# Shaping a minibinder for glutathione S-transferase kappa 1

The target is glutathione S-transferase kappa 1 from Clupeocephala, possibly just one domain of it: MASSRKVVEFFYDIVSPYSWLAFEVLCRYRHVWNIDLKFKPAYLGGVMHDSGNRPPGMVPNKFHYMTKDLERVSGYFGVPLYPPSNVFEAIFEKGTLNTMRFVTAVAEKEKEGDMLVERVSRELWKRIWSTDQDVTQPASLTEAGLKAGLSANELEEILTLSKSQPIKDKLKSVTQEALD

The starting design is a 93-residue minibinder: SARAIADLLQLLLKSGAEASVAGNVSPAERRAIRREARRIFRAFRRTPEGRAVLAQRFTRRQRRIVRSFFALLPLIAVAIGGVSPDYFGPEPR

Predicted complex (target, then binder):
């Protein structure tokens, strides 16, 4: 008898280019490894603050090493990672709270499977970590959603849903689950 | 190779991402998974890459990511009946 597929829950935040690299590796090999990959959008930027760790981007020399490290690892894994021109602004001033609420709303609207949340997440990572584009404004989220295959009407509903208290609570809950 | 494992583990730690494994696992599979995870972890610790990763100060959450990663490798090997040696460890022969 074949064993059941193993469930792998992947907690991630669009703010992290390293999450994108791990995402692509898991997606690339899930069928070879026969795993059931579940996407768990979380607000990890807030988690890093609460953990007491200082962000690596607060140290200029760490920004330089981070860029070199990203170039090496992205080449190794074949992910087209090109940091935005103002990495500090993208991570620490804009952040991804609104972005992750949108991704959570996509996941809640998708009734079966994780195909839409996977596609939307990839398009958002491409925007911030390949083409130096915004991921926080409604127009930017809409553009990513259209590329992921959602209709304009679906995206209006998702944008409205992303502002709702249930979605804000869901993101908090998943983020707390990542802590546990 | 050990380098590939270290790079993937570093990706998970730097991102704050976490992967965890759940599913139906028999008692025999669970024991085999723990045995293989221990073996892989001991081998990883002896590499320069493993020493560099494990010398970092870890939060409680980061330690859970490390544990989850090593639990994942043997579970995948048990579930699919084999994976390329190049991806999980020693160079091919």
């Amino acid at each position: 008898m074949a064993s059941s597929r193993k469930v792998v829950e992947f907690f991630y935040d669009i703010v992290s280019p390293y999450s994108w690299l791990a995402f692509e590796v898991l997606c690339r090999y899930r069928h070879v490894w026969n795993i059931d990959l579940k996407f768990k959008p979380a607000y990890l930027g807030g988690v890093m603050h609460d953990s007491g760790n200082r962000p690596p981007g607060m140290v200029p020399n760490k920004f330089h090493y981070m860029t070199k490290d990203l170039e090496r690892v992205s080449g190794y894994f074949g992910v087209p990672l090109y940091p935005p021109s103002n990495v500090f602004e993208a991570i620490f001033e804009k952040g991804t709270l609104n972005t992750m609420r949108f991704v959570t709303a996509v996941a809640e609207k998708e009734k079966e499977g994780d195909m839409l949340v996977e596609r939307v997440s990839r398009e958002l990572w491409k925007r911030i970590w390949s083409t130096d584009q915004d991921v926080t404004q409604p127009a930017s989220l809409t553009e990513a959603g259209l590329k992921a295959g959602l209709s304009a009407n679906e995206l209006e509903e998702i944008l409205t849903l992303s502002k709702s208290q249930p979605i804000k609570d869901k993101l908090k809950s998943v983020t707390q689950e990542a802590l546990d | 190779s050990a380098r590939a494992i270290a790079d993937l583990l570093q990706l998970l730690l730097k991102s704050g991402a976490e992967a965890s494994v759940a599913g139906n696992v028999s008692p025999a599979e669970r024991r085999a998974i723990r045995r293989e995870a221990r073996r892989i972890f001991r081998a990883f610790r002896r590499t320069p890459e493993g020493r560099a990763v494990l010398a970092q100060r870890f939060t409680r959450r980061q330690r859970r990511i490390v544990r989850s990663f090593f639990a994942l490798l043997p579970l995948i090997a048990v579930a699919i009946g084999g994976v390329s040696p190049d991806y999980f460890g020693p160079e091919p022969r």

The binder's first strand pairs with the target strand running from V7 to F11. Its first helix rests against target Y18, S19, L21 and F77, while its fourth helix and tail reach the area around target W33. The fourth helix also meets the target's C-terminal end.

All structures and changes in binding described here are computed predictions, not measurements. Each round makes one or more replacements in the parent sequence, meaning the best design so far.

## The paired strand and the loop before it

Round 1 tries V21R in the binder's strand, where valine grazes target K6 and V7. Relative to the parent sequence, this makes a far poorer predicted binder. The variant has no reliable docked structure, so any reason is an inference. Valine favors strands, and a long, charged arginine may sit badly beside target K6.

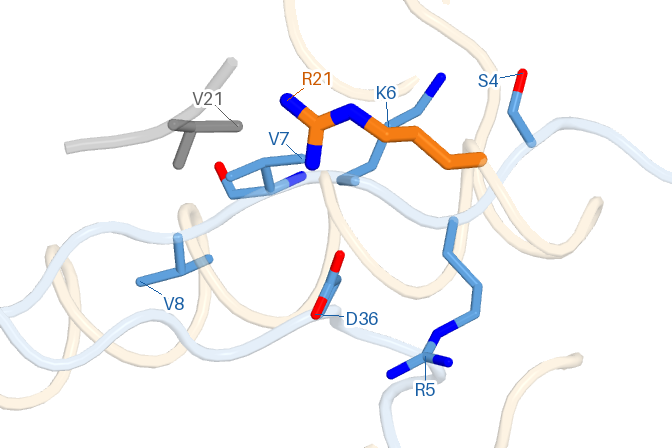
V21R overlaid on the parent pose near target K6, V7 and V8, with the old side chain gray, the new one orange and target residues blue. Here and below, any dashes link polar atoms that lie close in one sampled model; the text follows the consensus of the predictions, so the two can differ.

Round 2 makes A19E on the same strand, at an alanine in light contact with target V8 and E9. The variant is dropped, as it is predicted to bind far worse. Its placement is uncertain, but glutamate may be too large here, and it brings negative charge toward target E9.

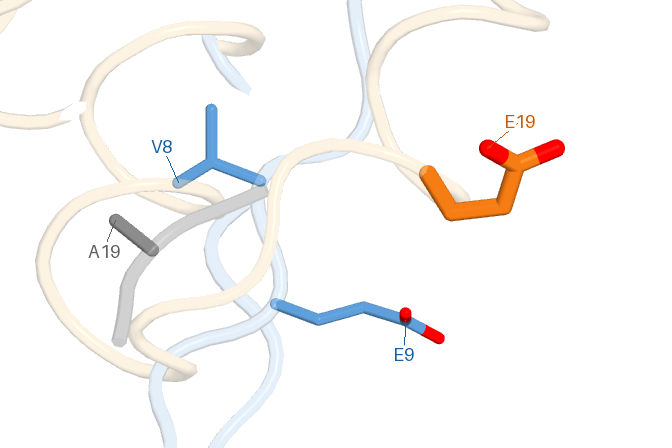
A19E overlaid on the parent pose, beside target V8 and E9.

Round 3 moves to the preceding binder loop with G16E, where glycine just brushes target L44. Predicted binding is greatly weakened, and no dependable complex emerges. Glycine allows turns that other residues make with difficulty, and the link from helix to strand may need that freedom.

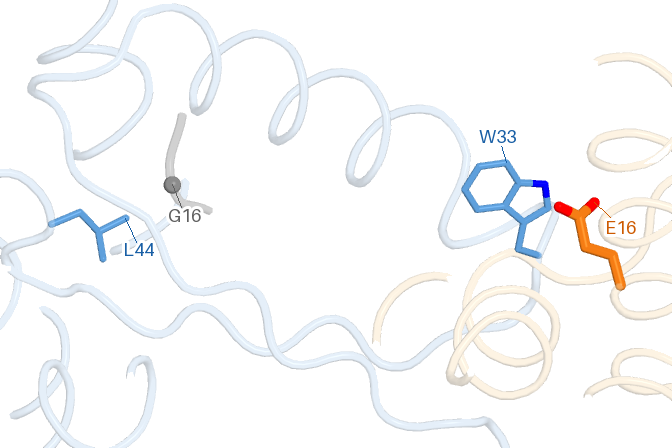
G16E overlaid on the parent pose, with target W33 and L44.

## The flanking helices and the tail

Round 4 tests K14F in the binder's first helix. The lysine lies against target Y18 and forms a salt bridge with target D69. This replacement should make binding much weaker. The new contacts are unclear, but phenylalanine cannot pair with aspartate, and losing that charge partnership is a plausible cause.

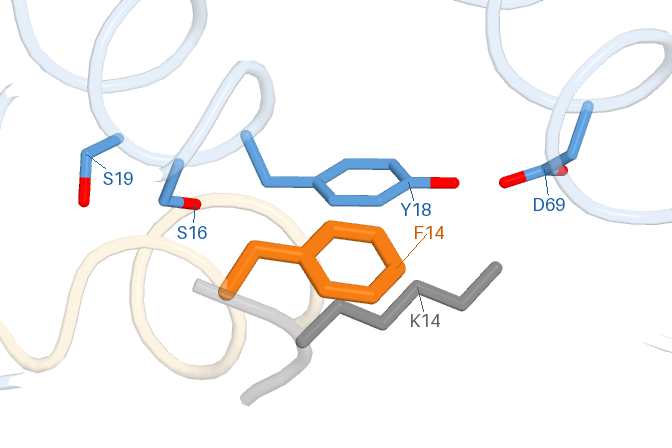
K14F overlaid on the parent pose, near target Y18, S19 and D69.

Round 5 combines R61W and F88Y. Binder R61, in the fourth helix, leans on target V47 and L179, while F88 in the tail meets target W33. With both in place, the binder is expected to bind far more loosely, and it finds no convincing position. Trading a flexible charge for a bulky ring could be responsible, as could adding a hydroxyl to an aromatic contact, but the round cannot separate them.

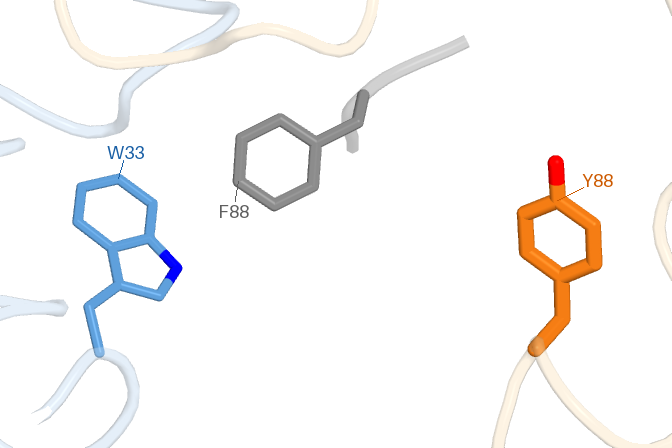
F88Y overlaid on the parent pose, next to target W33.

Round 6 makes D7W in the first helix, where the aspartate forms a salt bridge with target R72. The binder is predicted to hold the target much less firmly. There is no trustworthy structure to inspect, though the lost bridge and tryptophan's bulk are both reasonable suspects.

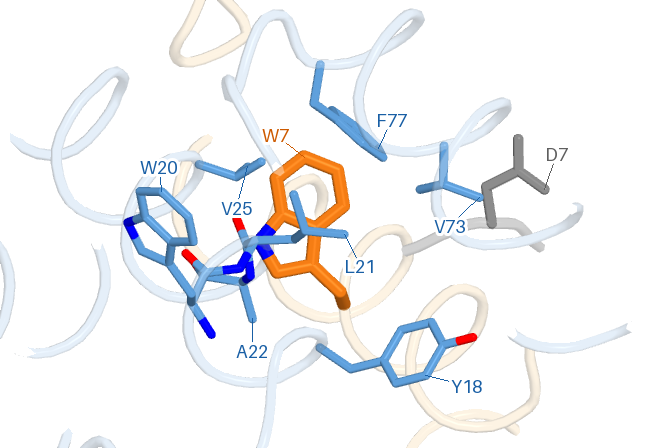
D7W overlaid on the parent pose, among target Y18, L21, V73 and F77.

## Where the first helix meets the strand

Round 7 returns to the binder alanine that skims target V8 and E9, this time with A19M. The result is a far poorer predicted binder, with no well-defined binding mode. Methionine is uncharged, so charge alone cannot explain both this result and A19E. A shortage of room fits both.

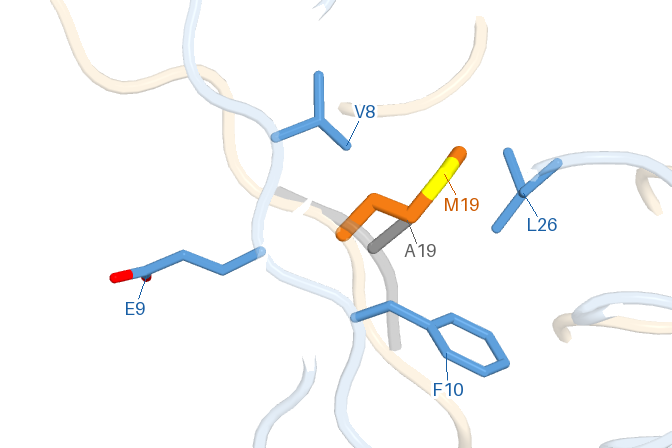
A19M with target V8, E9, F10 and L26.

Round 8 tries S15T at the end of the first helix, where serine nestles against target Y18 and S19. The variant is set aside, with much worse modelled binding and unresolved contacts. Threonine keeps the hydroxyl and adds only a methyl group, which suggests a snug site or a helix end that dislikes branching near the backbone.

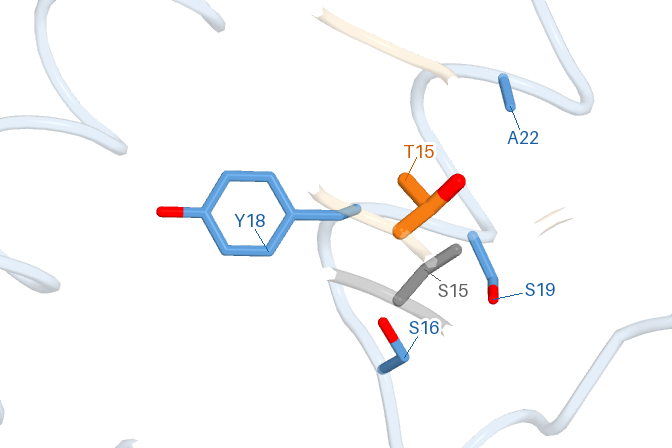
S15T beside target S16, Y18, S19 and A22.

Round 9 pairs L11I with A22E. Binder L11 sits against target Y18, L21 and F77, and binder A22 shares a backbone hydrogen bond with target V7. Predicted binding is essentially unchanged, so the parent sequence stays.

The isoleucine keeps leucine's partners and adds target A22 and V73. The glutamate preserves the backbone bond but sits near the like charge of target E9. Elsewhere, binder R61 and R64 gain hydrogen bonds to the backbone of target A178 and E177, respectively, while binder Y87 leaves target Y29. Gains and costs may cancel, or both replacements may simply be tolerated.

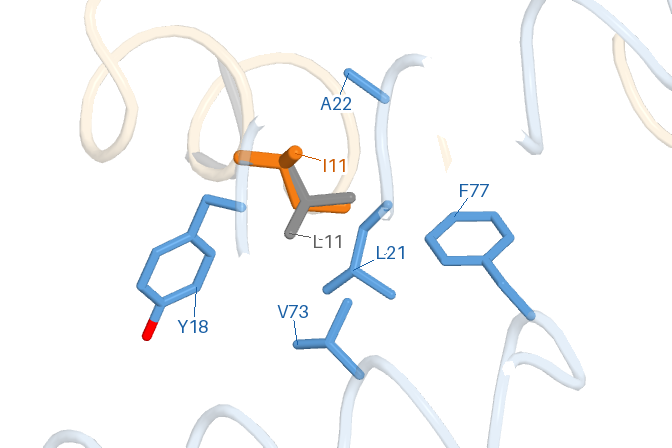
L11I among target Y18, L21, A22, V73 and F77.

Round 10 introduces K14Y and S15Y. Both original residues touch target Y18, with the lysine also bridging to target D69 and the serine meeting target S19. Together these replacements should weaken binding sharply. No credible complex is available and neither can be blamed alone, although a lost salt bridge and crowding would match the earlier results at these positions.

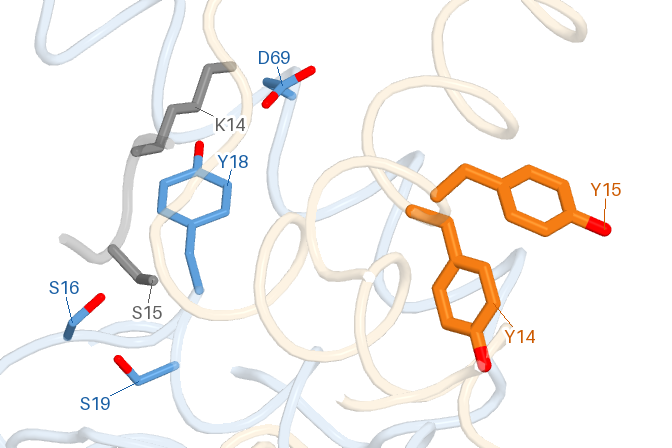
K14Y and S15Y overlaid on the parent pose, near target Y18, S19 and D69.

Round 11 puts A19P into the binder's strand, again at the slight contact with target V8 and E9. The variant is expected to bind far more loosely, and its position is unsettled. Proline lacks a backbone NH and tends to distort strands. Taken with glutamate and methionine, it suggests that position 19 needs a small residue that also permits a regular strand.

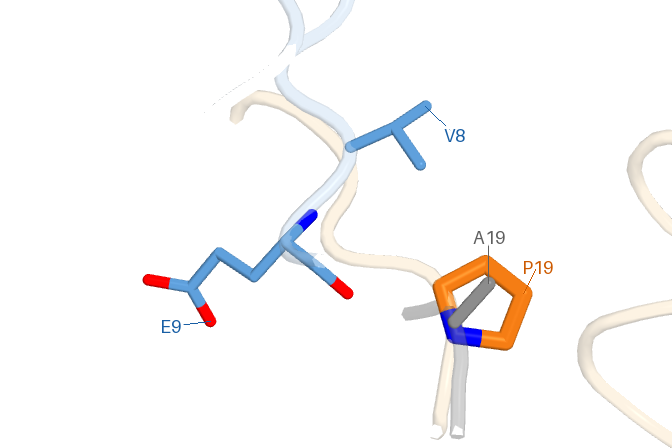
A19P overlaid on the parent pose, beside target V8 and E9.

Round 12 combines S15T with R64E. Binder S15 contacts target Y18 and S19, while binder R64 hydrogen-bonds to the backbone of target L179 and rests on D180. The modelled hold on the target is much less firm, with no reliable arrangement. S15T causes a large loss on its own, so this says little about R64E.

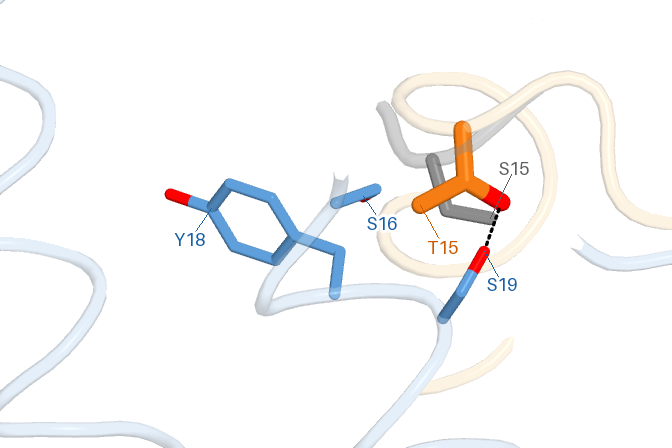
S15T with target S16, Y18 and S19.

Round 13 tests A17L in the loop between helix and strand, where alanine lies against target F10. This makes a far poorer predicted binder, whose contacts cannot be read with confidence. Leucine generally suits an aromatic neighbor, so the likelier difficulty is that alanine already fills the available space.

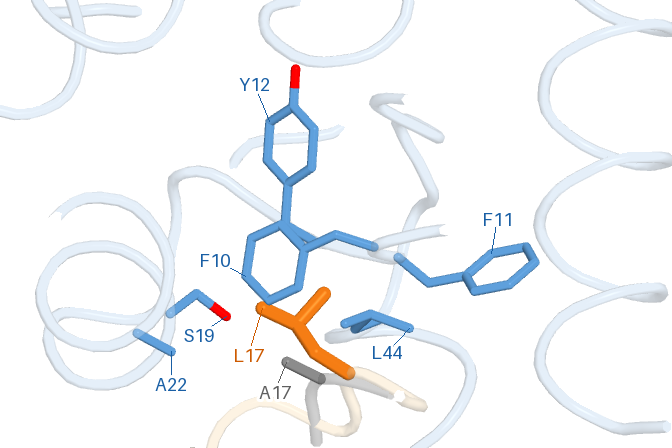
A17L overlaid on the parent pose, near target F10, F11, Y12 and L44.

Round 14 makes S20R in the binder's strand, where serine pairs with target E9 through the backbone. The variant is predicted to bind far better and becomes the parent sequence.

Arginine keeps the strand pairing, lies across target F11 and hydrogen-bonds to the backbone of target E177 and A178. Its reach probably explains the gain: the hydrocarbon stem can cover a ring while the tip donates hydrogen bonds to carbonyls farther away. Elsewhere, binder L8 picks up target A22 and V25, while binder L11 loses target Y18 and binder N24 loses its bond to target K6.

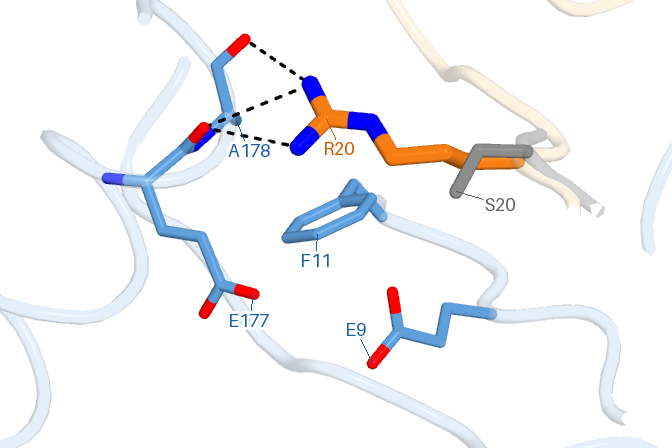
S20R with target E9, F11, E177 and A178.

## The helix faces near target V25, W33 and Y76

Round 15 adds L8F and E91N to the parent sequence, which now carries S20R. Binder L8 touches target A22 and V25, and E91 in the tail makes a backbone hydrogen bond to target Y29. Predicted binding improves, and both replacements are carried forward.

Phenylalanine retains leucine's contacts and extends to target L26, while asparagine keeps the bond to target Y29. Binder G23 also pairs with target V7, and binder N24 hydrogen-bonds to target R5 and K6. Fuller coverage of a hydrophobic helix face is an appealing explanation, but removing the tail's glutamate charge may also matter, and neither replacement is tested alone.

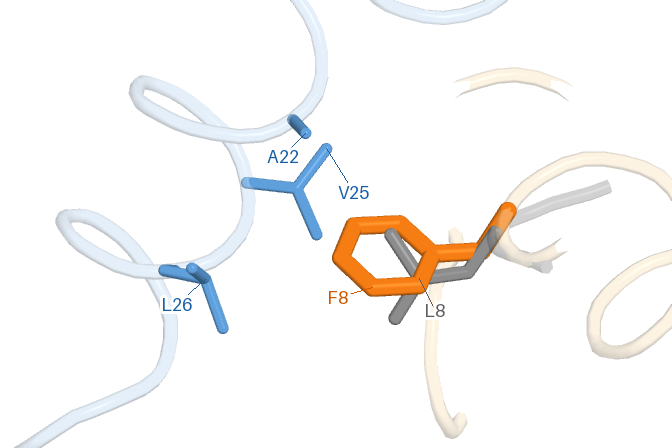
L8F against target A22, V25 and L26.

Round 16 tries A4P and I80T. Binder A4, early in the first helix, has no persistent target contact, and I80 in the fourth helix now only grazes target V32 and W33. The pair should make binding little different, and it is not kept.

Proline settles against target Y76, and threonine stays as peripheral as isoleucine. Binder D7 gains target F77 and binder L11 regains target Y18, but the backbone bonds from binder G23 and N24 to target V7 and K6 disappear. Added helix packing may be offset at the strand's end.

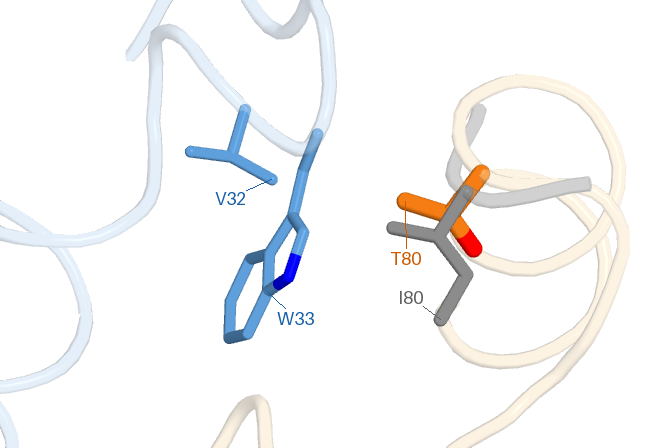
I80T beside target V32 and W33.

Round 17 couples A79L with I80T. Binder A79 rests on target W33, next to the faint contact of I80 with target V32 and W33. The variant is expected to bind about as before, leaving the parent sequence in place. Leucine meets target K6 instead, threonine takes up the contact with W33, and binder G23 loses its pairing with target V7. This looks like a reshuffling of contacts with no net benefit.

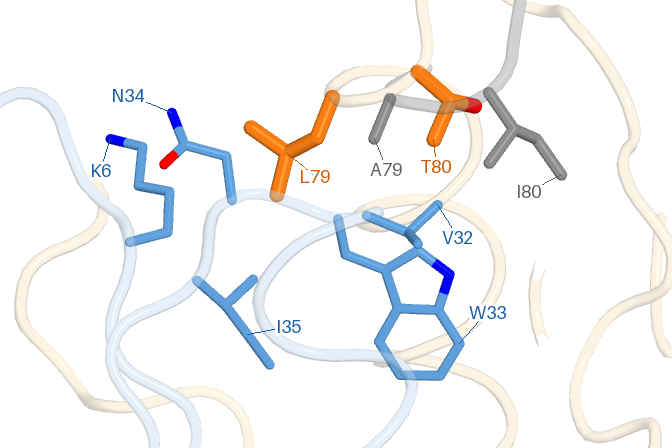
A79L and I80T with target K6, V32, W33 and N34.

Round 18 tests A4P alone, replacing the alanine that has no steady partner on the target. The binder is predicted to hold on about as firmly, and the replacement is not adopted. Proline only brushes target Y76. Binder A22 gains packing against target V7, while binder G23 and N24 lose hydrogen bonds to target V7, R5 and K6. Proline is often tolerated in a helix's first turn, which may explain why neither variant containing A4P suffers.

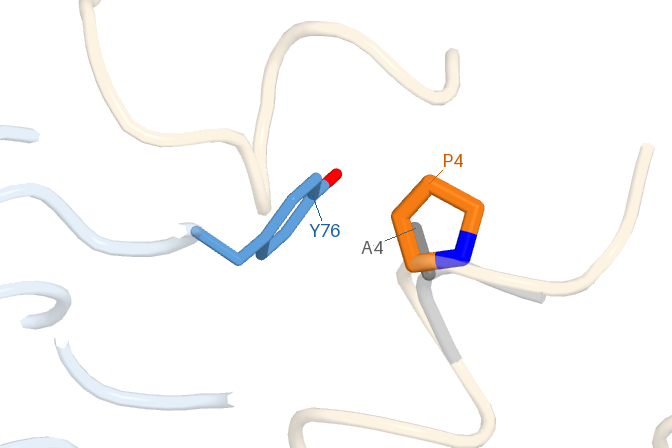
A4P near target Y76.

## The whole interface

The best design carries S20R, L8F and E91N, and is predicted to bind far better than the start: SARAIADFLQLLLKSGAEARVAGNVSPAERRAIRREARRIFRAFRRTPEGRAVLAQRFTRRQRRIVRSFFALLPLIAVAIGGVSPDYFGPNPR

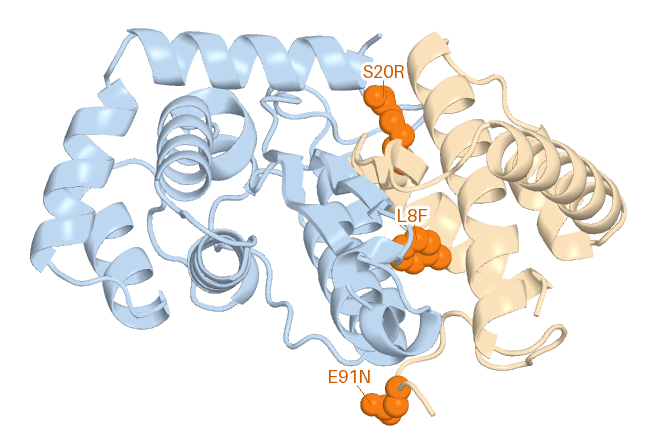
The final complex, with the target pale blue, the binder pale orange and side chains that differ from the start as orange spheres.

The predictions favor a binder that pairs its backbone with target V7, E9 and F11. Along that strand, arginine at binder position 20 gives the clearest gain, reaching over target F11 to the backbone of E177 and A178. Nearby, the predictions prefer compact binder residues: serine at 15, glycine at 16, alanine at 17 and 19, and valine at 21.

On the first helix, they favor hydrophobic side chains at binder positions 8 and 11, facing target L21, A22, V25, L26 and F77, although phenylalanine at 8 is supported only together with E91N. Lysine at binder position 14 suits both the ring of target Y18 and the charge of D69. Binder I76, A79 and F88 supply nonpolar cover for target W33, the tail follows target R28 and Y29, and binder R61 and R64 hydrogen-bond to the target's C-terminal backbone.

The predictions argue against extra bulk at the junction of helix and strand, proline at binder position 19, arginine at 21, and aromatic rings in place of binder D7 or K14. The replacements tried at binder positions 4, 79 and 80 bring no predicted gain. A light contact is a poor guide to spare room here: binder G16, A19 and V21 hardly meet the target, yet every replacement tried at them sharply weakens predicted binding.